Shaping a minibinder against a bacterial FrmR family regulator

The target, a DNA-binding transcriptional regulator of the FrmR family, has the sequence: MSEQTDRTGVAGDTPPAPEAHGHDGHYWYHGDKAALTRRLKRIEGQIRGIERMVEGDEYCIDILTQISASTKGLQAVALNLLEGHLAHCVAEAQTSGDPTAAQAKVKEASDAVARLLRT

The starting design, a 74-residue minibinder, has the sequence: SAEEIIRELLTDQIEIVKRSLKNAQELKDIYTAKDGGSQAVKKLARAIRDLKIHLRIYERELEAELAAARRRMQ

In silico complex, binder last:
């Protein structure tokens, strides 16, 4: 899906609707979406800067340093997402009477953490 | 400069990882009380271990960047 719906014009470019979809539950990223988006846009600008450095035949080590900064920026976004997911899982575990669904989410998050930190 | 950006990102990453460790440990404690032998508890323990390794890496990197910056200011 990652792009066929809101980007294909049905709901694309519509002014932002309120972010309270569904229940007012603990959808961890609804309050942080704007901040995550701003950080991703900064990284996008950094990548464009790297492209210009390559086109301009800049010193390789300077290019590698900028790549490192962009990589660390992406890692920070991933860590922000993980933090929000874990906080949400804690809140669910504290209020839920059914641990089975929460265990599945915890397993999924643990696997994602292992994959992220391996890279 | 890229060096300033890297120092800022490392500082932010350290704080995020510290908060994530707190949440992961709390979650592990909750599920340990319910079923300490569950696969979820085992995976959380692994994730906590990996987050601690990552935290030490970021702290060492930030320390090195700060030391380099101090030398330039002298």

The site is almost entirely helical. Binder helix 1 runs along the target from A69 to Q94, crossing nonpolar L79, L86 and V90 and forming salt bridges with R39 and E83. Binder helix 2 follows the target from Q103 to L117, then reaches its L79 and K72. All structures and binding effects here are computed, not measured.

Each round mutates the working design, the best variant so far.

Problem: Could L9→N + I16→S, in helix 1, weaken the interaction with the target?

Solution: Unlikely; the pair is predicted to strengthen it greatly and enters the working design. Binder N9 keeps leucine's contacts with target K72 and G73 and adds a hydrogen bond to the A69 backbone. Binder I16 lies against target L79 and N80, whereas S16 hydrogen-bonds to E83 and the L79 backbone. Small polar groups seem to suit this stretch, though neither mutation can be credited alone.

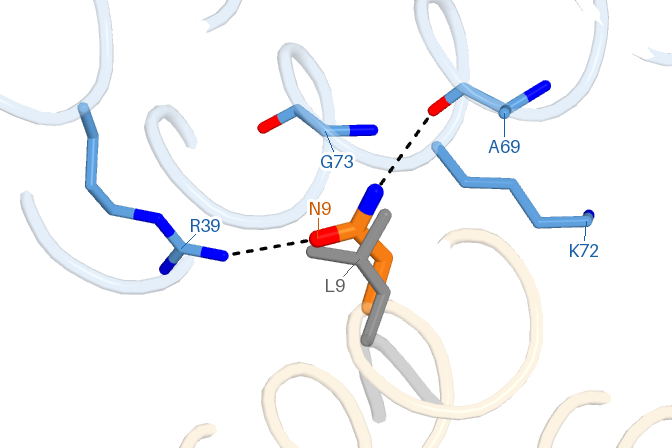
L9→N, with the old side chain gray, the new one orange, and target R39, A69, K72 and G73 blue. These views use one predicted model apiece and draw its polar contacts as dashes; a bond that most other predictions lack is treated as absent in the text.

Problem: If built, would the helix 1 variant Q13→L + V17→I beat the working design at binding?

Solution: Probably not; they are predicted to be even, so neither mutation is kept. Binder L13 gives up glutamine's hydrogen bonds to target Q75 and the K72 backbone but rests against Q75, A76 and L79. Binder I17, like valine, meets target L79. Nonpolar contact may offset the lost bonds, or they may be worth little.

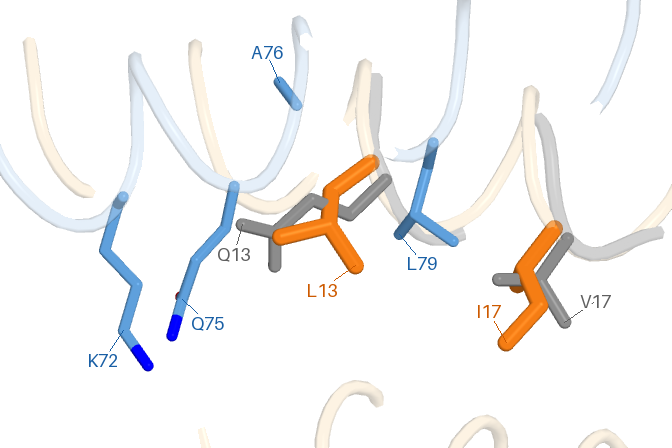
Q13→L + V17→I with target K72, Q75, A76 and L79.

Problem: Does K43→D, in helix 2, lose or gain affinity relative to the working design?

Solution: It gains predicted affinity and is carried forward. The lysine only grazes target K107, S110 and D111. The aspartate settles against K107, and its backbone hydrogen-bonds to S110. A negative charge plausibly sits better than a positive one beside the target's lysine.

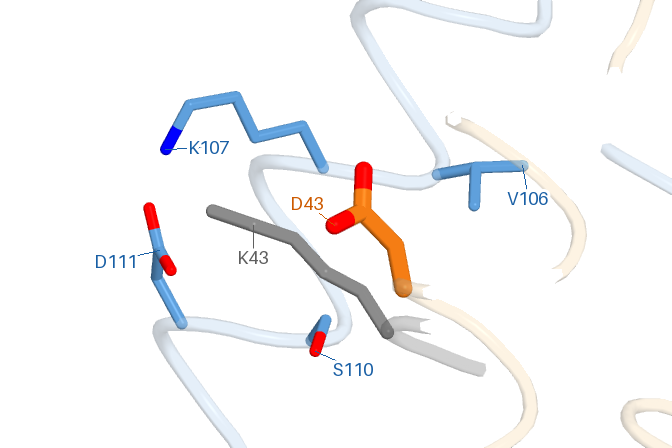
K43→D with target V106, K107, S110 and D111.

Problem: Could K34→R, at the end of helix 1, weaken the interaction?

Solution: Unlikely; predicted binding stays similar, and K34 remains. Both long, positive side chains hydrogen-bond to the backbone of target A93.

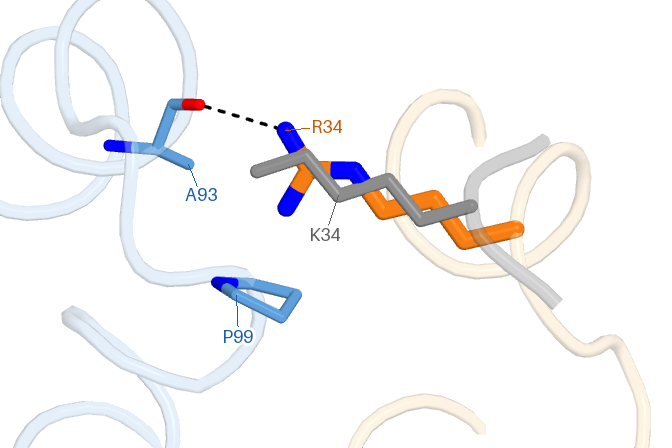
K34→R with target A93 and P99.

Problem: Would a variant carrying D50→W in helix 2 outdo the working design?

Solution: Probably not; it is predicted to fall short and is set aside. The aspartate contacts target V113 and L117, and tryptophan extends that reach to A114 and R118. However, binder I53 loses target L117, and binder H54 loses target L116. The bulky ring may gain its contacts at its neighbours' expense.

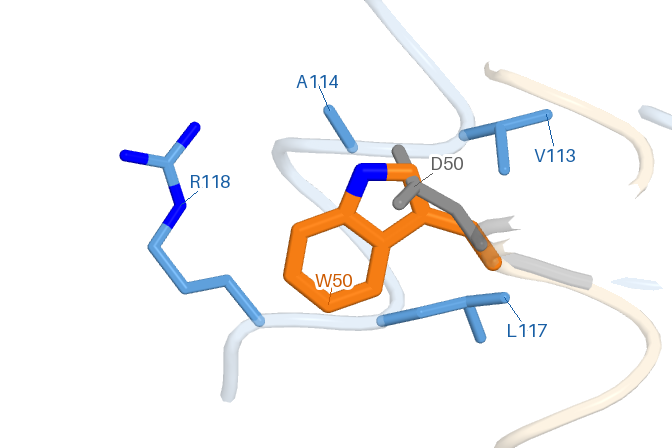
D50→W with target V113, A114, L117 and R118.

Problem: Is affinity lost or gained with G36→Q, in the loop between the binder's helices?

Solution: Neither, by prediction, so G36 stays. The glycine backbone hydrogen-bonds to target Q103, whereas glutamine merely brushes target P99. That bond appears dispensable.

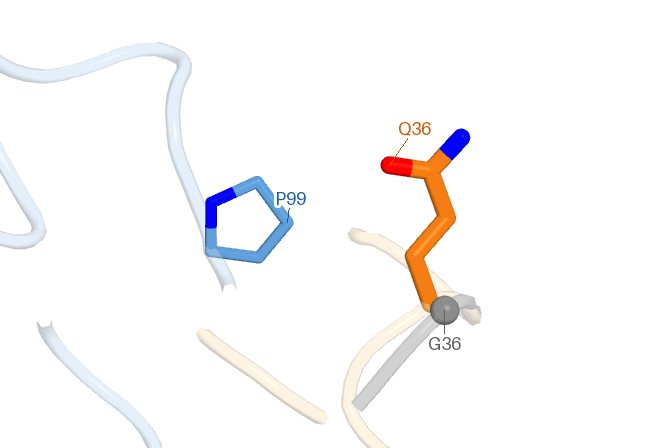
G36→Q with target P99.

Problem: Could K34→I + A47→V, one in each helix, loosen the binder's hold?

Solution: Unlikely; modelled binding is about the same, and the pair is not kept. Binder I34 trades lysine's hydrogen bond to the target A93 backbone for nonpolar contact with P99. Binder V47 sits against target S110 just as alanine does, so its extra bulk finds no new partner.

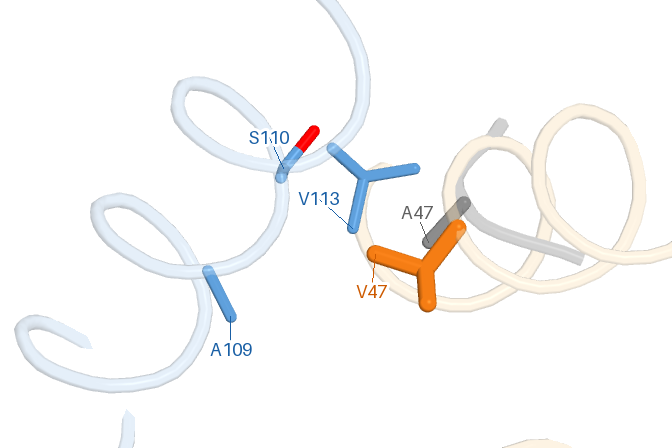
A47→V with target A109, S110 and V113.

Problem: Assuming the loop variant G37→N were built, would it bind better than the working design?

Solution: Probably not; a tie is expected, and G37 stays. Glycine only skims target Q103, and asparagine makes no lasting target contact, suggesting that this position contributes little directly.

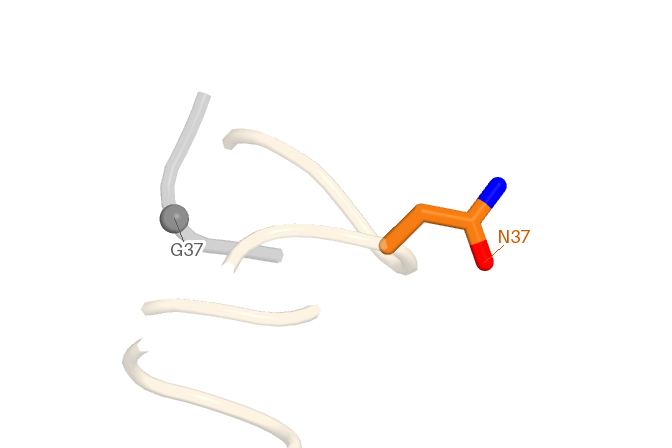
G37→N, with the old binder laid onto the new pose and no target residue near enough to draw.

Problem: Does D43→E, in helix 2, lower or raise affinity?

Solution: Predicted affinity holds level, so D43 remains. Glutamate preserves the contact with target K107 and the backbone hydrogen bond to target S110, although it comes near the like charge of target D111. Either acidic residue seems to serve.

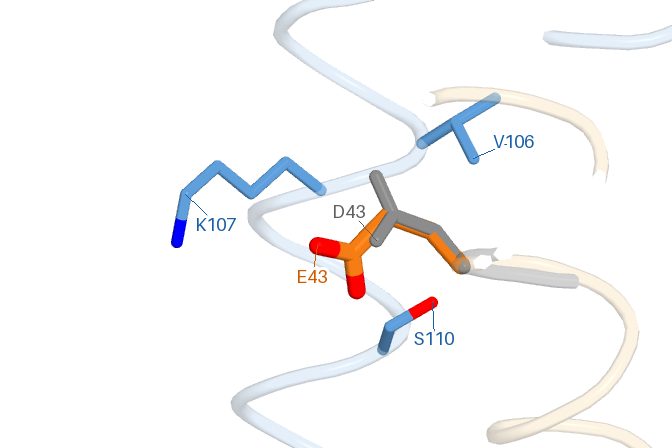
D43→E with target V106, K107 and S110.

Problem: Could Q13→S, in helix 1, weaken the interaction?

Solution: Unlikely; it is predicted to strengthen it and joins the working design. Serine loses glutamine's hydrogen bonds to target Q75 and the K72 backbone, and hardly reaches Q75, A76 or L79. These contacts do not explain the gain. Since leucine only matches glutamine here, a smaller side chain may relieve crowding.

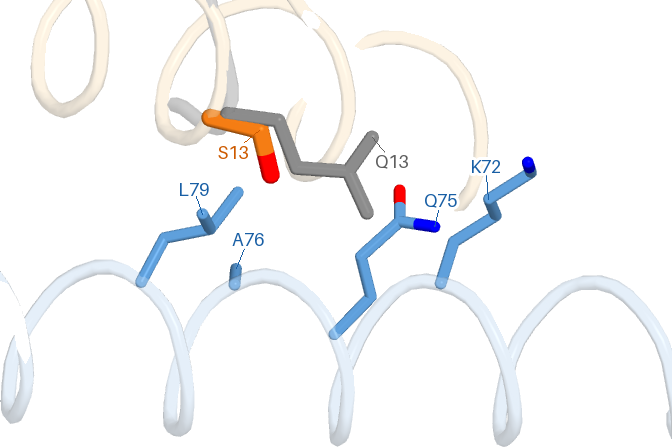
Q13→S with target K72, Q75, A76 and L79.

Problem: With binder S13 in place, would K34→R beat the working design?

Solution: Probably not; they are computed to be even, and K34 stays. The lysine now has no persistent target contact, while arginine hydrogen-bonds to the backbones of target A93 and P99. Such bonds at the interface's edge may do little more than replace bonds to water.

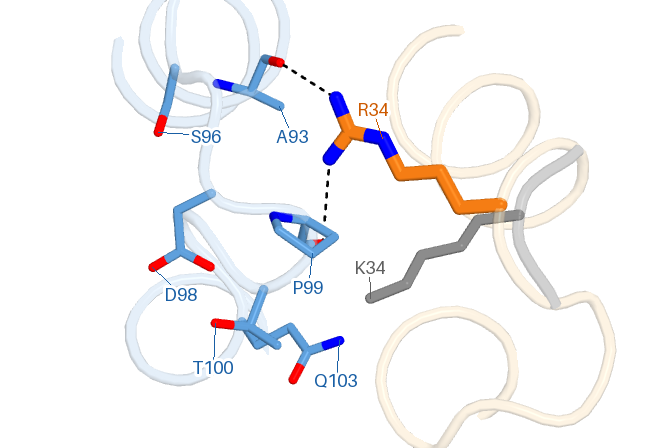
K34→R with target A93, S96, D98, P99, T100 and Q103.

Problem: Does L10→F + D50→S, spanning both helices, lose or gain affinity?

Solution: It loses a great deal of predicted affinity and is dropped. Binder F10 meets target K72 as leucine does, but binder S50 has only a glancing touch on target V113 and L117, where aspartate rests against L117. The start of helix 1 also changes partners: binder A2 and E3 leave target T65, while binder I5 and E8 reach target Q46 and R42, respectively. The larger ring might displace the helix, but either mutation could be responsible.

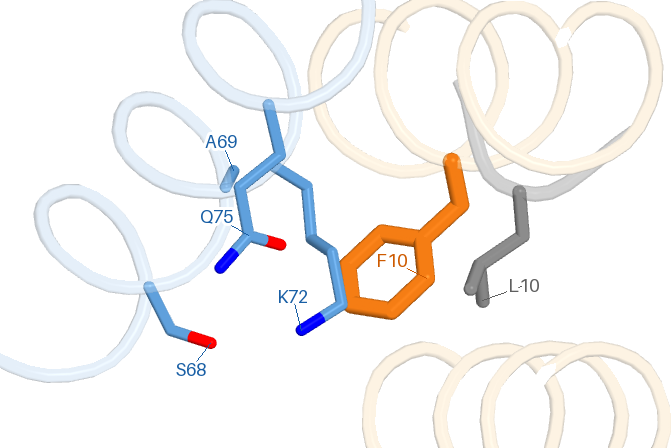
L10→F with target S68, A69, K72 and Q75.

Problem: Could V17→L + E61→D, in helices 1 and 2, weaken binding?

Solution: Unlikely; it is expected to stay similar, and the working design is unchanged. Binder L17 keeps valine's contact with target L79, and binder D61, though shorter than glutamate, retains the salt bridge to target K72.

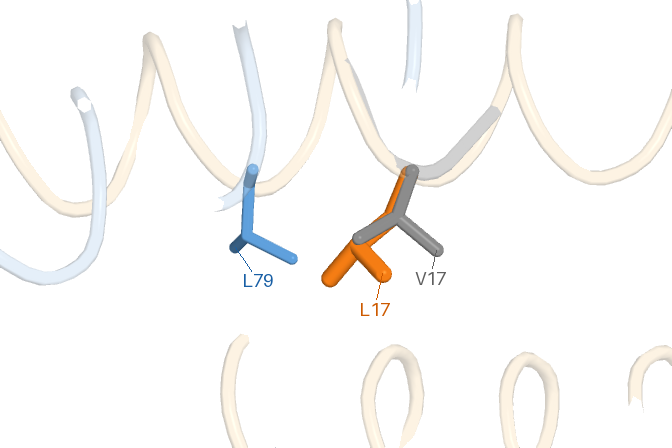
V17→L with target L79.

Problem: If built, would S16→T + L27→Y, both in helix 1, outperform the working design?

Solution: Probably not; its predicted binding falls short, so it is not kept. Binder T16 still touches target L79 and E83 but exchanges serine's hydrogen bonds to them for one to N80. Binder Y27 retains leucine's contacts with target C89, V90 and V106 and adds A93, while binder N23 loses target L86 and V90. The altered bonds, tyrosine's bulk or both may be the cause.

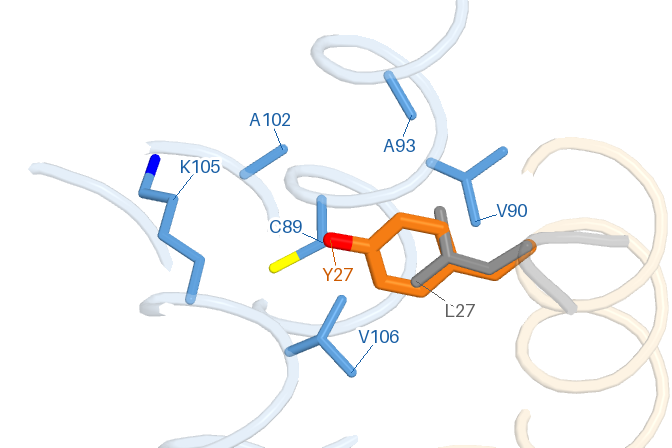
L27→Y with target C89, V90, A93, A102, K105 and V106.

Problem: Does V17→L on its own lose or gain affinity?

Solution: Neither is predicted, so V17 stays. Both side chains lean on target L79. Binder S16 loses its hydrogen bond to that residue's backbone while binder Y58 gains one to target Q75, perhaps an even trade.

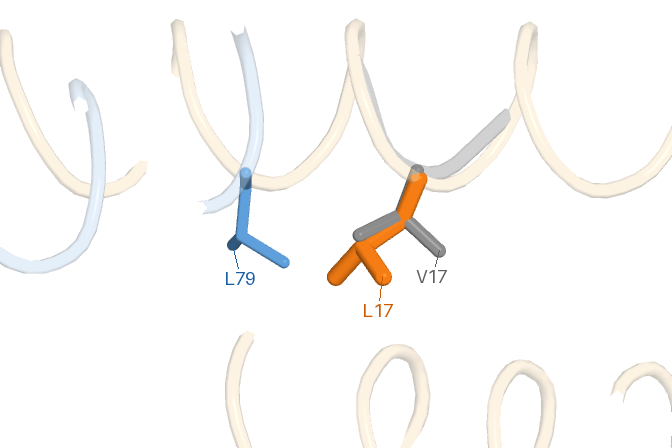
V17→L with target L79.

Problem: Could Y31→H, late in helix 1, weaken the interaction?

Solution: Unlikely; computed binding is similar, and Y31 is retained. Tyrosine lies against target Q103, whereas histidine only grazes target A102 and V106, so the tyrosine contact seems to add little.

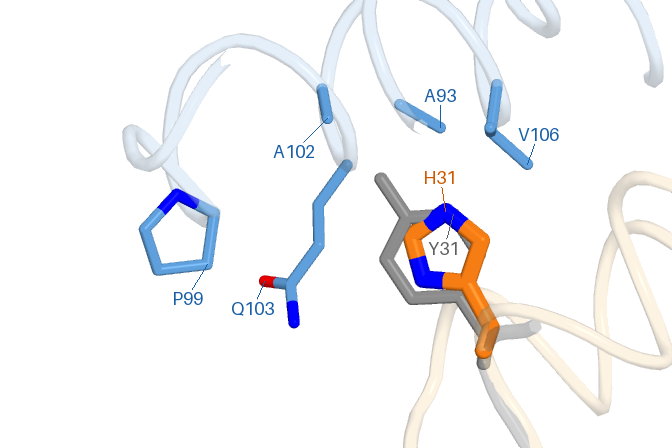
Y31→H with target A93, P99, A102, Q103 and V106.

The best design overall carries L9→N + Q13→S + I16→S + K43→D and ranks far above the start, with a confidently predicted interface. Its sequence is: SAEEIIRENLTDSIESVKRSLKNAQELKDIYTAKDGGSQAVKDLARAIRDLKIHLRIYERELEAELAAARRRMQ

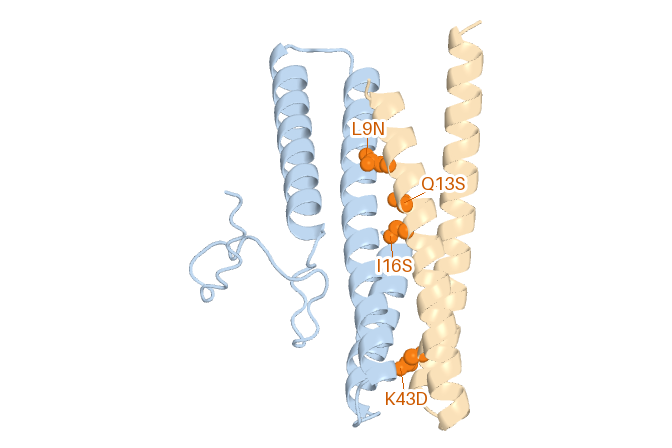
The final complex, with the target pale blue, the binder pale orange and the side chains that differ from the start as orange spheres.

Along the target's K72 to E83 stretch, the predictions favor small polar binder residues: N9 and S16, introduced together, and S13. In the final model, N9 hydrogen-bonds to target R39, and S16 to target E83 and the L79 backbone. Near target K107, they favor an acidic residue at binder position 43.

Nonpolar contact comes from binder V17 on target L79, binder L27 and L44 around target V106, and binder L51 and I53 on target V113 and L117. Valine, leucine and isoleucine all appear acceptable at position 17. Binder D12, R19 and E61 pair with the opposite charges of target R39, E83 and K72, though their individual worth is untested. The mutations tried at binder positions 31, 34, 36 and 37 make little difference.

The predictions argue against tryptophan at binder position 50, against S16→T + L27→Y, and most strongly against L10→F + D50→S. Each introduces a larger aromatic residue, suggesting that this target is better met with compact side chains and matched charges than with added bulk.